Target, a ubiquitin-like protease family profile domain-containing protein from Araneidae (the sequence may be a single domain of it): MIKEKGFRGVFTIDALPKQMRKFENGVINFDISTGPGTHWVCYYNDPKYEFVEYFDSFGEYEYEGIKFKEGDFPKNIVKYLKTSKKEIRYNSSFLQQPTSVKCGLFCMKYISERNKGKSPVEVLYSFTQEPSAYNENLVLNK

Starting design, an 82-residue minibinder: DKYNLDDNFDIVVIAAEEDESVFMIVDKKNNLKAFVNAYVDDDDGEIKAEVFPQPGVSEDDKAKYGEGSIEAMKRLREEARQ

The two are predicted to dock like this:
Amino acid sequence: MIKEKGFRGVFTIDALPKQMRKFENGVINFDISTGPGTHWVCYYNDPKYEFVEYFDSFGEYEYEGIKFKEGDFPKNIVKYLKTSKKEIRYNSSFLQQPTSVKCGLFCMKYISERNKGKSPVEVLYSFTQEPSAYNENLVLNK
Amino acid sequence: DKYNLDDNFDIVVIAAEEDESVFMIVDKKNNLKAFVNAYVDDDDGEIKAEVFPQPGVSEDDKAKYGEGSIEAMKRLREEARQ
Repeated sequence: MIKEKGFRGVFTIDALPKQMRKFENGVINFDISTGPGTHWVCYYNDPKYEFVEYFDSFGEYEYEGIKFKEGDFPKNIVKYLKTSKKEIRYNSSFLQQPTSVKCGLFCMKYISERNKGKSPVEVLYSFTQEPSAYNENLVLNK
Repeated sequence: DKYNLDDNFDIVVIAAEEDESVFMIVDKKNNLKAFVNAYVDDDDGEIKAEVFPQPGVSEDDKAKYGEGSIEAMKRLREEARQ
């Protein structure tokens, strides 16, 4: 397994760092540190781009009463991403089957592909733009 | 790089620094079981682990992931000194 460049850590929303580095990525759990850890998202701050990336495998989708809308993610995550002083860009497409527990794998696939030099658009469109067995299998591959 | 310290899971190195490492715990089919932050505790100098398990991971398995990650970090630090 290849070490991911710029990977800063795994965080709950209540334990995010204070300041985004020039080049950094990481995964964030939506729950607080004492919670069950039910959903994972990731971010990617590329010094070559004028935006910071936010990736959620559920995109803009409501599942089991949890809304995954454009611009409607937790305030603590928004606050942290804004320390980059860049526009926040995020995916709207629903990529993961709702019954799967692979959101962390989707996150690591996104980070890994970005670290291989693919653009945000290239990584996003490597997935089918709806849930599929293809996407579920893709995130198991390195 | 990964460590095969248990018959039921592998410990995959995501990031490794002198006093802090991040691991992904996967089963033998590469399904994610947990993320782990391992670090040197400033108070006592010992390596500690914070485990972020997937839903359905037992407390016993969570403890094994933490213990394995501490051992993995010890090995990473030893390898770095060589």

The site was largely hydrophobic, and the binder met it mainly with its strands. Binder Phe35 lay against target Val10, Val27, Trp40, Gly104 and Met108, while binder Phe52 touched target Val10, Thr12 and Trp40. Binder Ile14, Ala15 and Val22 gathered around target Phe7, and binder Asn37 and Gln54 supplied hydrogen bonds.

All structures and binding effects here were computed, and only experiments could confirm them. Each mutant was built on the template, meaning the best design up to that point, and every edit was to the binder.

## Mutant 1: Phe35→Ile

The Phe35→Ile mutant was predicted to bind less strongly than the template. On the third strand, the phenylalanine ring had spanned target Val10, Val27, Trp40, Gly104 and Met108. The mutant could not be placed reliably, but a smaller, branched side chain would presumably leave part of that patch uncovered.

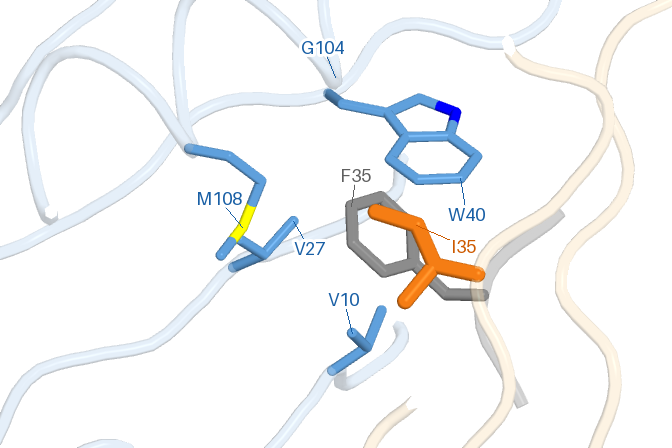
Phe35→Ile, with the old side chain in gray, the new one in orange, and target Val10, Val27, Trp40, Gly104 and Met108 in blue. Only one of the repeated predictions is pictured each time, with dashes for its possible hydrogen bonds; the discussion ignores those that don't recur across predictions.

## Mutant 2: Ile14→Met

After Ile14→Met, the modelled interface was less stable. Binder Ile14, on the first strand, had rested against target Phe7 and Met108 and made a backbone hydrogen bond with target Glu4. Methionine is also hydrophobic but more flexible, and may have supported that arrangement less well, although no dependable complex emerged to show it.

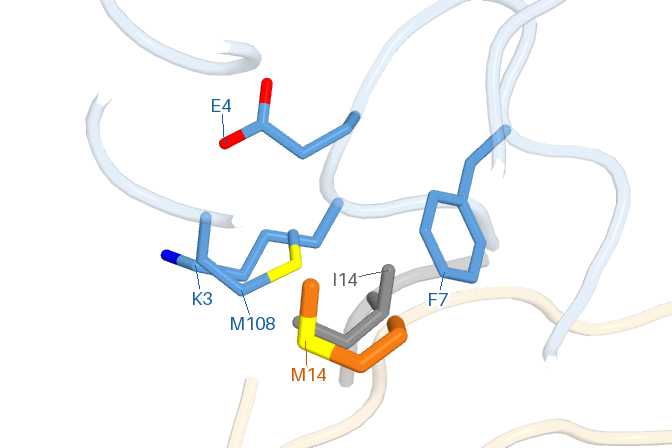
Ile14→Met beside target Lys3, Glu4, Phe7 and Met108.

## Mutant 3: Gln54→Asn

The Gln54→Asn mutant was computed to be a much stronger binder and became the template. Before and after the edit, this loop residue hydrogen-bonded to target Trp40 and to the backbone of target Val101, so its partners did not explain the gain. Possibly the shorter amide reached them with less strain or less loss of freedom.

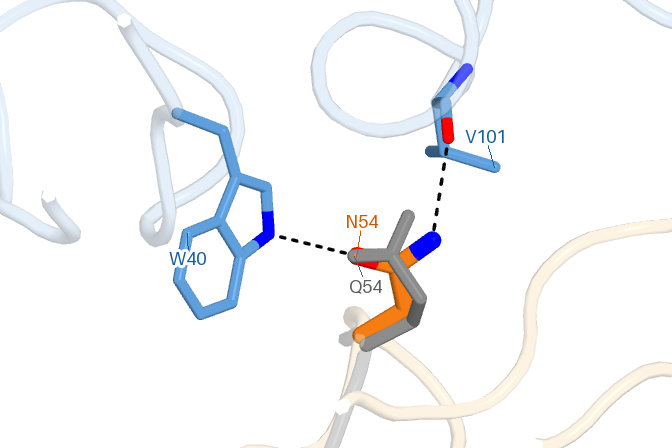
Gln54→Asn with target Trp40 and Val101.

## Mutant 4: Phe35→Met/Asn37→Ala/Asn54→Leu

With Phe35→Met/Asn37→Ala/Asn54→Leu, the binder was expected to associate far less readily, and its position on the target was uncertain. Besides the aromatic ring, the edits removed the amides that had bonded to the target's Val10 backbone (from binder Asn37) and to its Trp40 and Val101 (from binder Asn54). Any of these losses could have contributed.

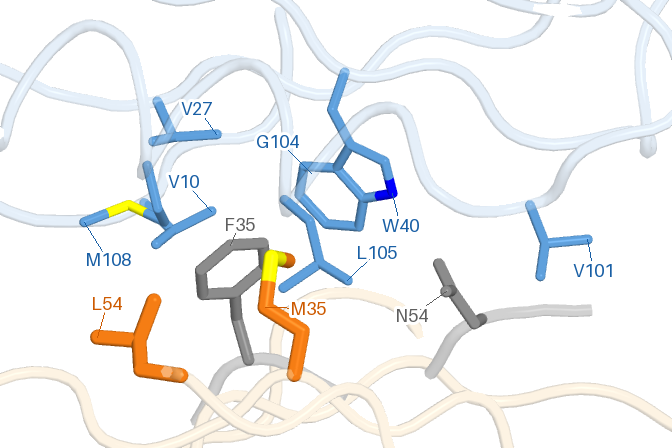
Phe35→Met and Asn54→Leu among target Val10, Val27, Trp40, Val101 and Met108.

## Mutant 5: Phe35→Met

Phe35→Met alone was predicted to weaken binding. Methionine reached the same target residues as the ring, which suggested that the ring's shape and rigidity counted as well as its reach. Elsewhere, binder Phe52 gained contact with target Asn29, while binder Ile14 and Met24 lost their packing against target Glu4 and Met108, respectively.

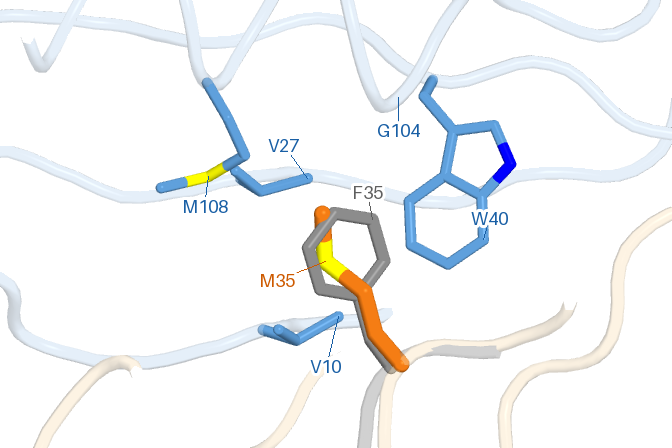
Phe35→Met facing target Val10, Val27, Trp40, Gly104 and Met108.

## Mutant 6: Ile14→Met/Met24→Ile/Phe35→Val

The interface after Ile14→Met/Met24→Ile/Phe35→Val was computed to be far less stable, with no clear binding mode. The original side chains had all converged on target Met108, so replacing them together probably disrupted the packing around it.

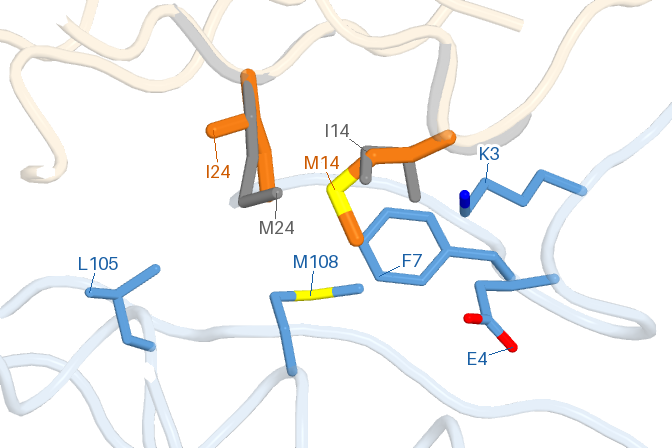
Ile14→Met and Met24→Ile, laid onto the template's pose, near target Phe7, Leu105 and Met108.

## Mutant 7: Ile14→Asn

Ile14→Asn gave a much weaker predicted binder, which could not be positioned with confidence. The isoleucine had lain against target Glu4, Phe7 and Met108. A small polar amide would likely pay to shed its water there and gain little from the aromatic ring or the methionine.

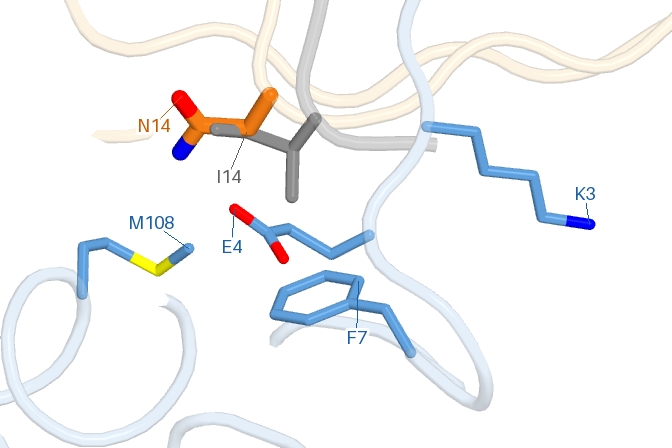
Ile14→Asn with target Lys3, Glu4, Phe7 and Met108.

## Mutant 8: Met24→Leu

The Met24→Leu mutant was expected to associate less readily than the template. From the second strand, methionine had reached across to target Met108, which leucine only grazed. Since both are hydrophobic, the longer, unbranched chain seemed to be what mattered.

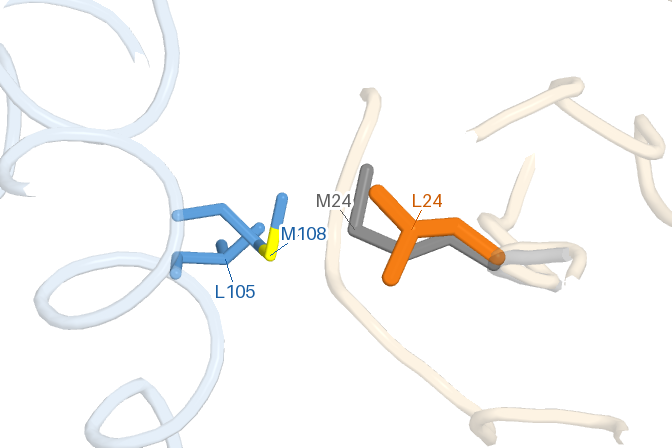
Met24→Leu opposite target Leu105 and Met108.

## Mutant 9: Ile14→Gln

The Ile14→Gln mutant was predicted to bind far less strongly, and its bound geometry was unresolved. Glutamine is longer than asparagine, but it would still bring a polar group to target Phe7 and Met108, so the added length apparently did not help.

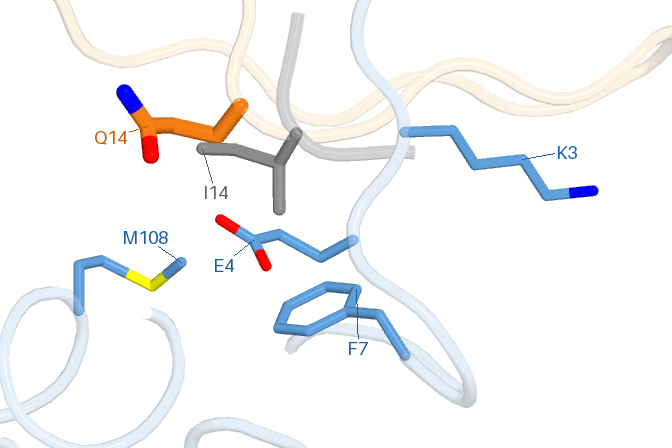
Ile14→Gln near target Lys3, Glu4, Phe7 and Met108.

## Mutant 10: Val13→Asp/Ile14→Gln/Ala16→Phe

Val13→Asp/Ile14→Gln/Ala16→Phe left the modelled interface far less stable, without a trustworthy structure. Binder Val13 had only brushed target Lys3, as binder Ala16 had target Met1 and Ile2. Ile14→Gln had caused a large drop by itself, so little could be concluded about the other first-strand edits.

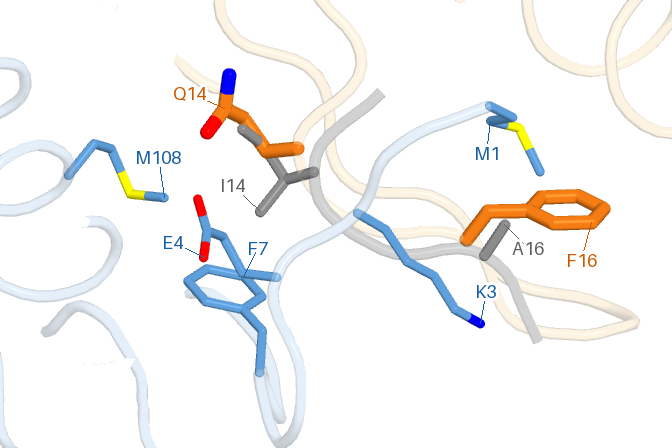
Ile14→Gln and Ala16→Phe alongside target Met1, Lys3, Glu4, Phe7 and Met108.

## Mutant 11: Ile14→Met

Built this time on the template carrying Asn54, the Ile14→Met mutant was computed to be the weaker binder by far. Here the isoleucine's backbone had paired with target Lys3 and Glu4. The mutant again had no reliable placement, but losing a β-branched residue, which favors strand geometry, may have loosened that pairing.

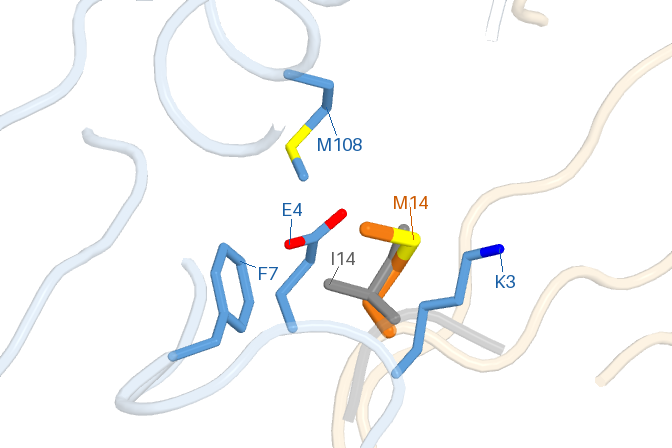
Ile14→Met shown with target Lys3, Glu4, Phe7 and Met108.

## Mutant 12: Val22→His

The Val22→His mutant was predicted to associate more readily, and it became the template. On the second strand, valine had touched only target Phe7. Histidine kept that contact, extended to target Arg8 and Gly9, and hydrogen-bonded to the Arg8 backbone, while binder Asn37 gained packing against target Val10. A polar ring plausibly suited a loop offering both an aromatic side chain and accessible backbone.

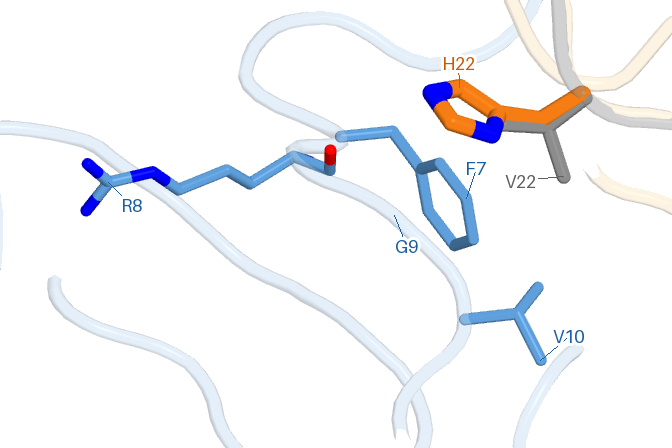
Val22→His beside target Phe7, Arg8, Gly9 and Val10.

## Mutant 13: Ile14→His/Asn37→Ile/Leu76→Ile

Ile14→His/Asn37→Ile/Leu76→Ile was expected to weaken binding greatly, and no convincing complex was obtained. Histidine put a polar ring where isoleucine had met target Phe7 and Met108, and binder Ile37 had no amide to offer the target's Val10 backbone. Binder Leu76, in the helix, had only skimmed target Met1. The effects could not be separated.

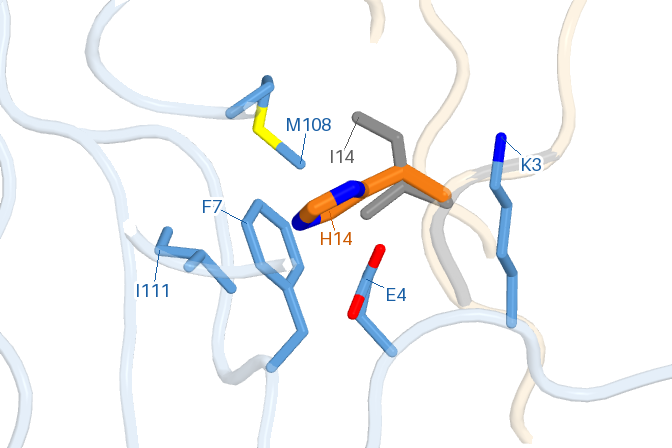
Ile14→His, overlaid on the template's pose, with target Glu4, Phe7, Met108 and Ile111.

## Mutant 14: Ala16→Leu/Asn31→Phe/Pro53→His

After Ala16→Leu/Asn31→Phe/Pro53→His, the interface was predicted to be less stable. All three positions had been marginal to the interface. Binder Leu16 now lay against target Met1 and binder Phe31 against target Lys102, while binder His53 grazed target Thr38 and Trp40.

However, binder Asn54 lost its bond to the target's Val101 backbone, and binder Asn37 lost its packing against target Val10. Removing the proline next to Asn54 may have disturbed that loop enough to outweigh the new contacts.

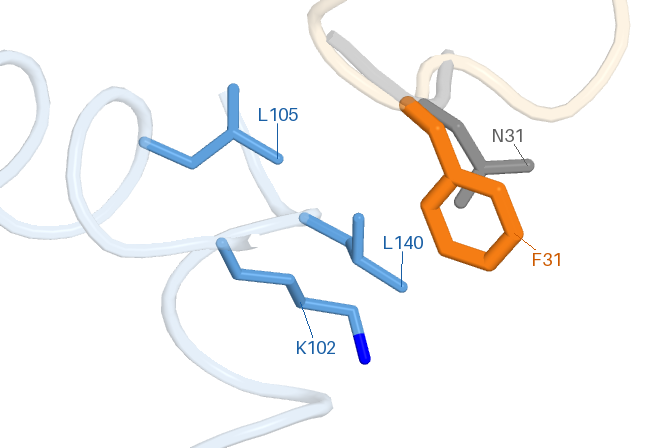
Asn31→Phe with target Lys102, Leu105 and Leu140.

## Mutant 15: Val26→Leu/Lys29→Gln/Asn30→Gly

The Val26→Leu/Lys29→Gln/Asn30→Gly mutant was computed to be the stronger binder and was carried forward as the template. Binder Leu26 reached target Asn141 from the second strand, where valine had made no lasting contact. Binder Gly30 gave up the asparagine's packing and hydrogen bond with that same residue, and position 29 had no steady partner before or after.

Binder His22 also lost its bond to target Arg8. The leucine contact or an easier turn through glycine could have outweighed these losses, but neither edit was tested alone.

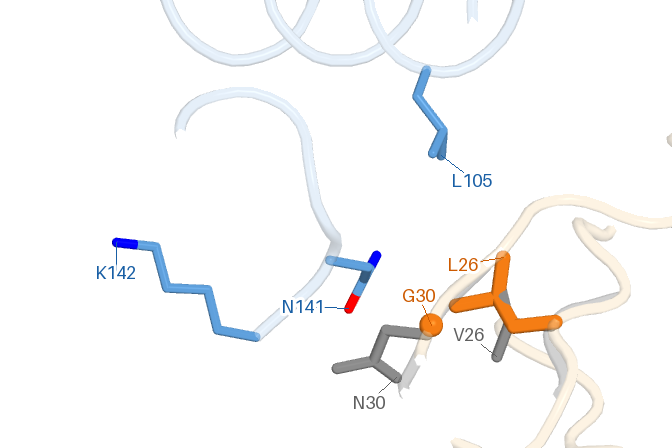
Asn30→Gly and Val26→Leu near target Leu105, Asn141 and Lys142.

## Mutant 16: Ala16→Trp

The Ala16→Trp mutant was expected to associate about as readily as the template, which was kept. Alanine had made a backbone hydrogen bond with target Met1, whereas tryptophan only brushed target Met1 and Ile2. The large ring apparently found no pocket at this end of the target chain.

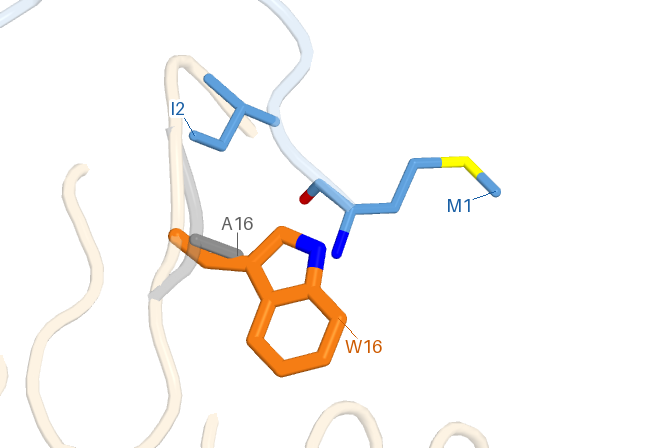
Ala16→Trp next to target Met1 and Ile2.

## Mutant 17: Val12→Asn/Met24→Val/Phe35→Tyr

The Val12→Asn/Met24→Val/Phe35→Tyr mutant was predicted to bind much less strongly. Binder Val24 fell short of target Met108, and binder Asn12 lost the valine's faint contacts with target Lys3 and Asn141. Binder Tyr35 kept the ring's partners and bonded to the target's Gly104 backbone.

Binder Ile14 and His22 also regained hydrogen bonds to target Lys3 and Arg8, respectively. Lost hydrophobic packing or the burial of a hydroxyl may have cost more than the added bonds returned.

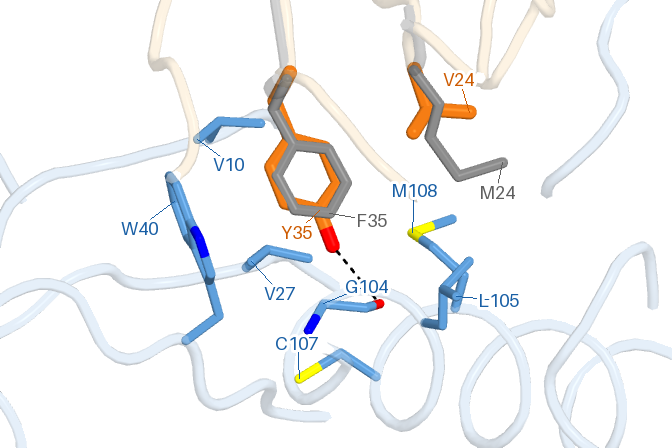
Phe35→Tyr and Met24→Val among target Val10, Val27, Trp40, Gly104 and Met108.

## Mutant 18: Ile14→Met

On this template, Ile14→Met made the modelled interface far less stable. Methionine still touched target Phe7 and Met108, but the packing and backbone bond with target Glu4 were gone, as was the backbone bond between binder Ala16 and target Met1. This suggested that isoleucine helped hold the first strand against the target's N-terminal segment.

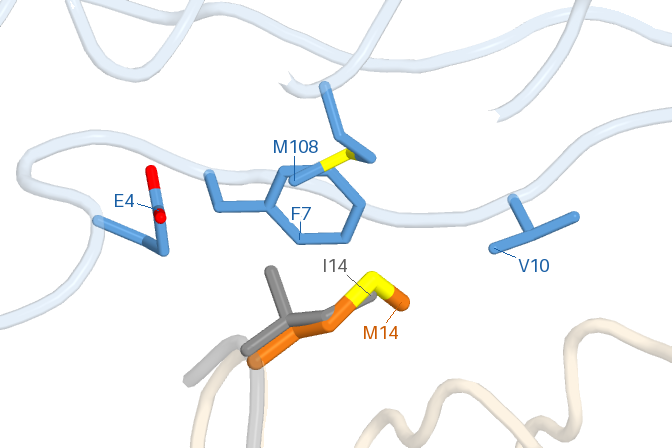
Ile14→Met with target Glu4, Phe7, Val10 and Met108.

## The best design and what the target wants

The best design was mutant 15: DKYNLDDNFDIVVIAAEEDESHFMILDKQGNLKAFVNAYVDDDDGEIKAEVFPNPGVSEDDKAKYGEGSIEAMKRLREEARQ

It differed from the start by Val22→His/Val26→Leu/Lys29→Gln/Asn30→Gly/Gln54→Asn. It was predicted to bind far more strongly than the start, and its interface was modelled with confidence.

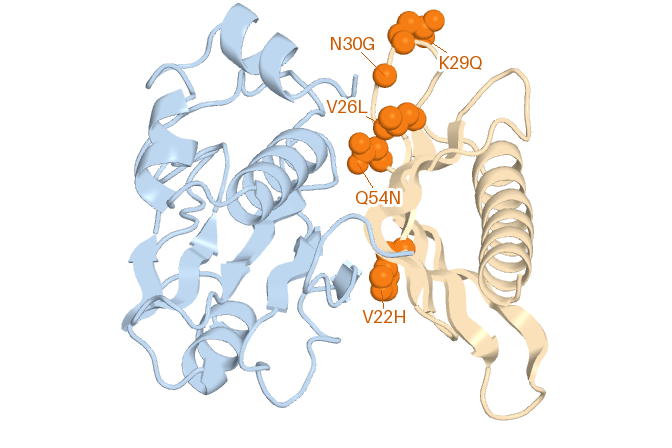
The whole final complex, with the target in pale blue, the binder in pale orange, and side chains that differ from the start as orange spheres.

The predictions favored a closely fitted hydrophobic center. That meant binder Phe35 over target Val10, Val27, Trp40, Gly104 and Met108, binder Met24 long enough to reach target Met108, and binder Ile14 against target Phe7 and Met108, with its backbone paired to target Glu4. Binder Ala15, Leu32, Phe52 and Pro55 added packing but were never varied.

Around that center, they favored the short amide of binder Asn54 for target Trp40 and Val101, and the polar ring of binder His22 by target Phe7 and Gly9. Binder Leu26, Gln29 and Gly30 were supported only as a group. Binder Asn37 bonded to the target's Val10 backbone and seemed worth keeping, although it was never edited alone.

The predictions argued against polar residues or methionine at binder position 14, isoleucine or methionine in place of the ring at 35, and shorter, branched side chains at 24. Extra bulk at position 16 brought no computed benefit.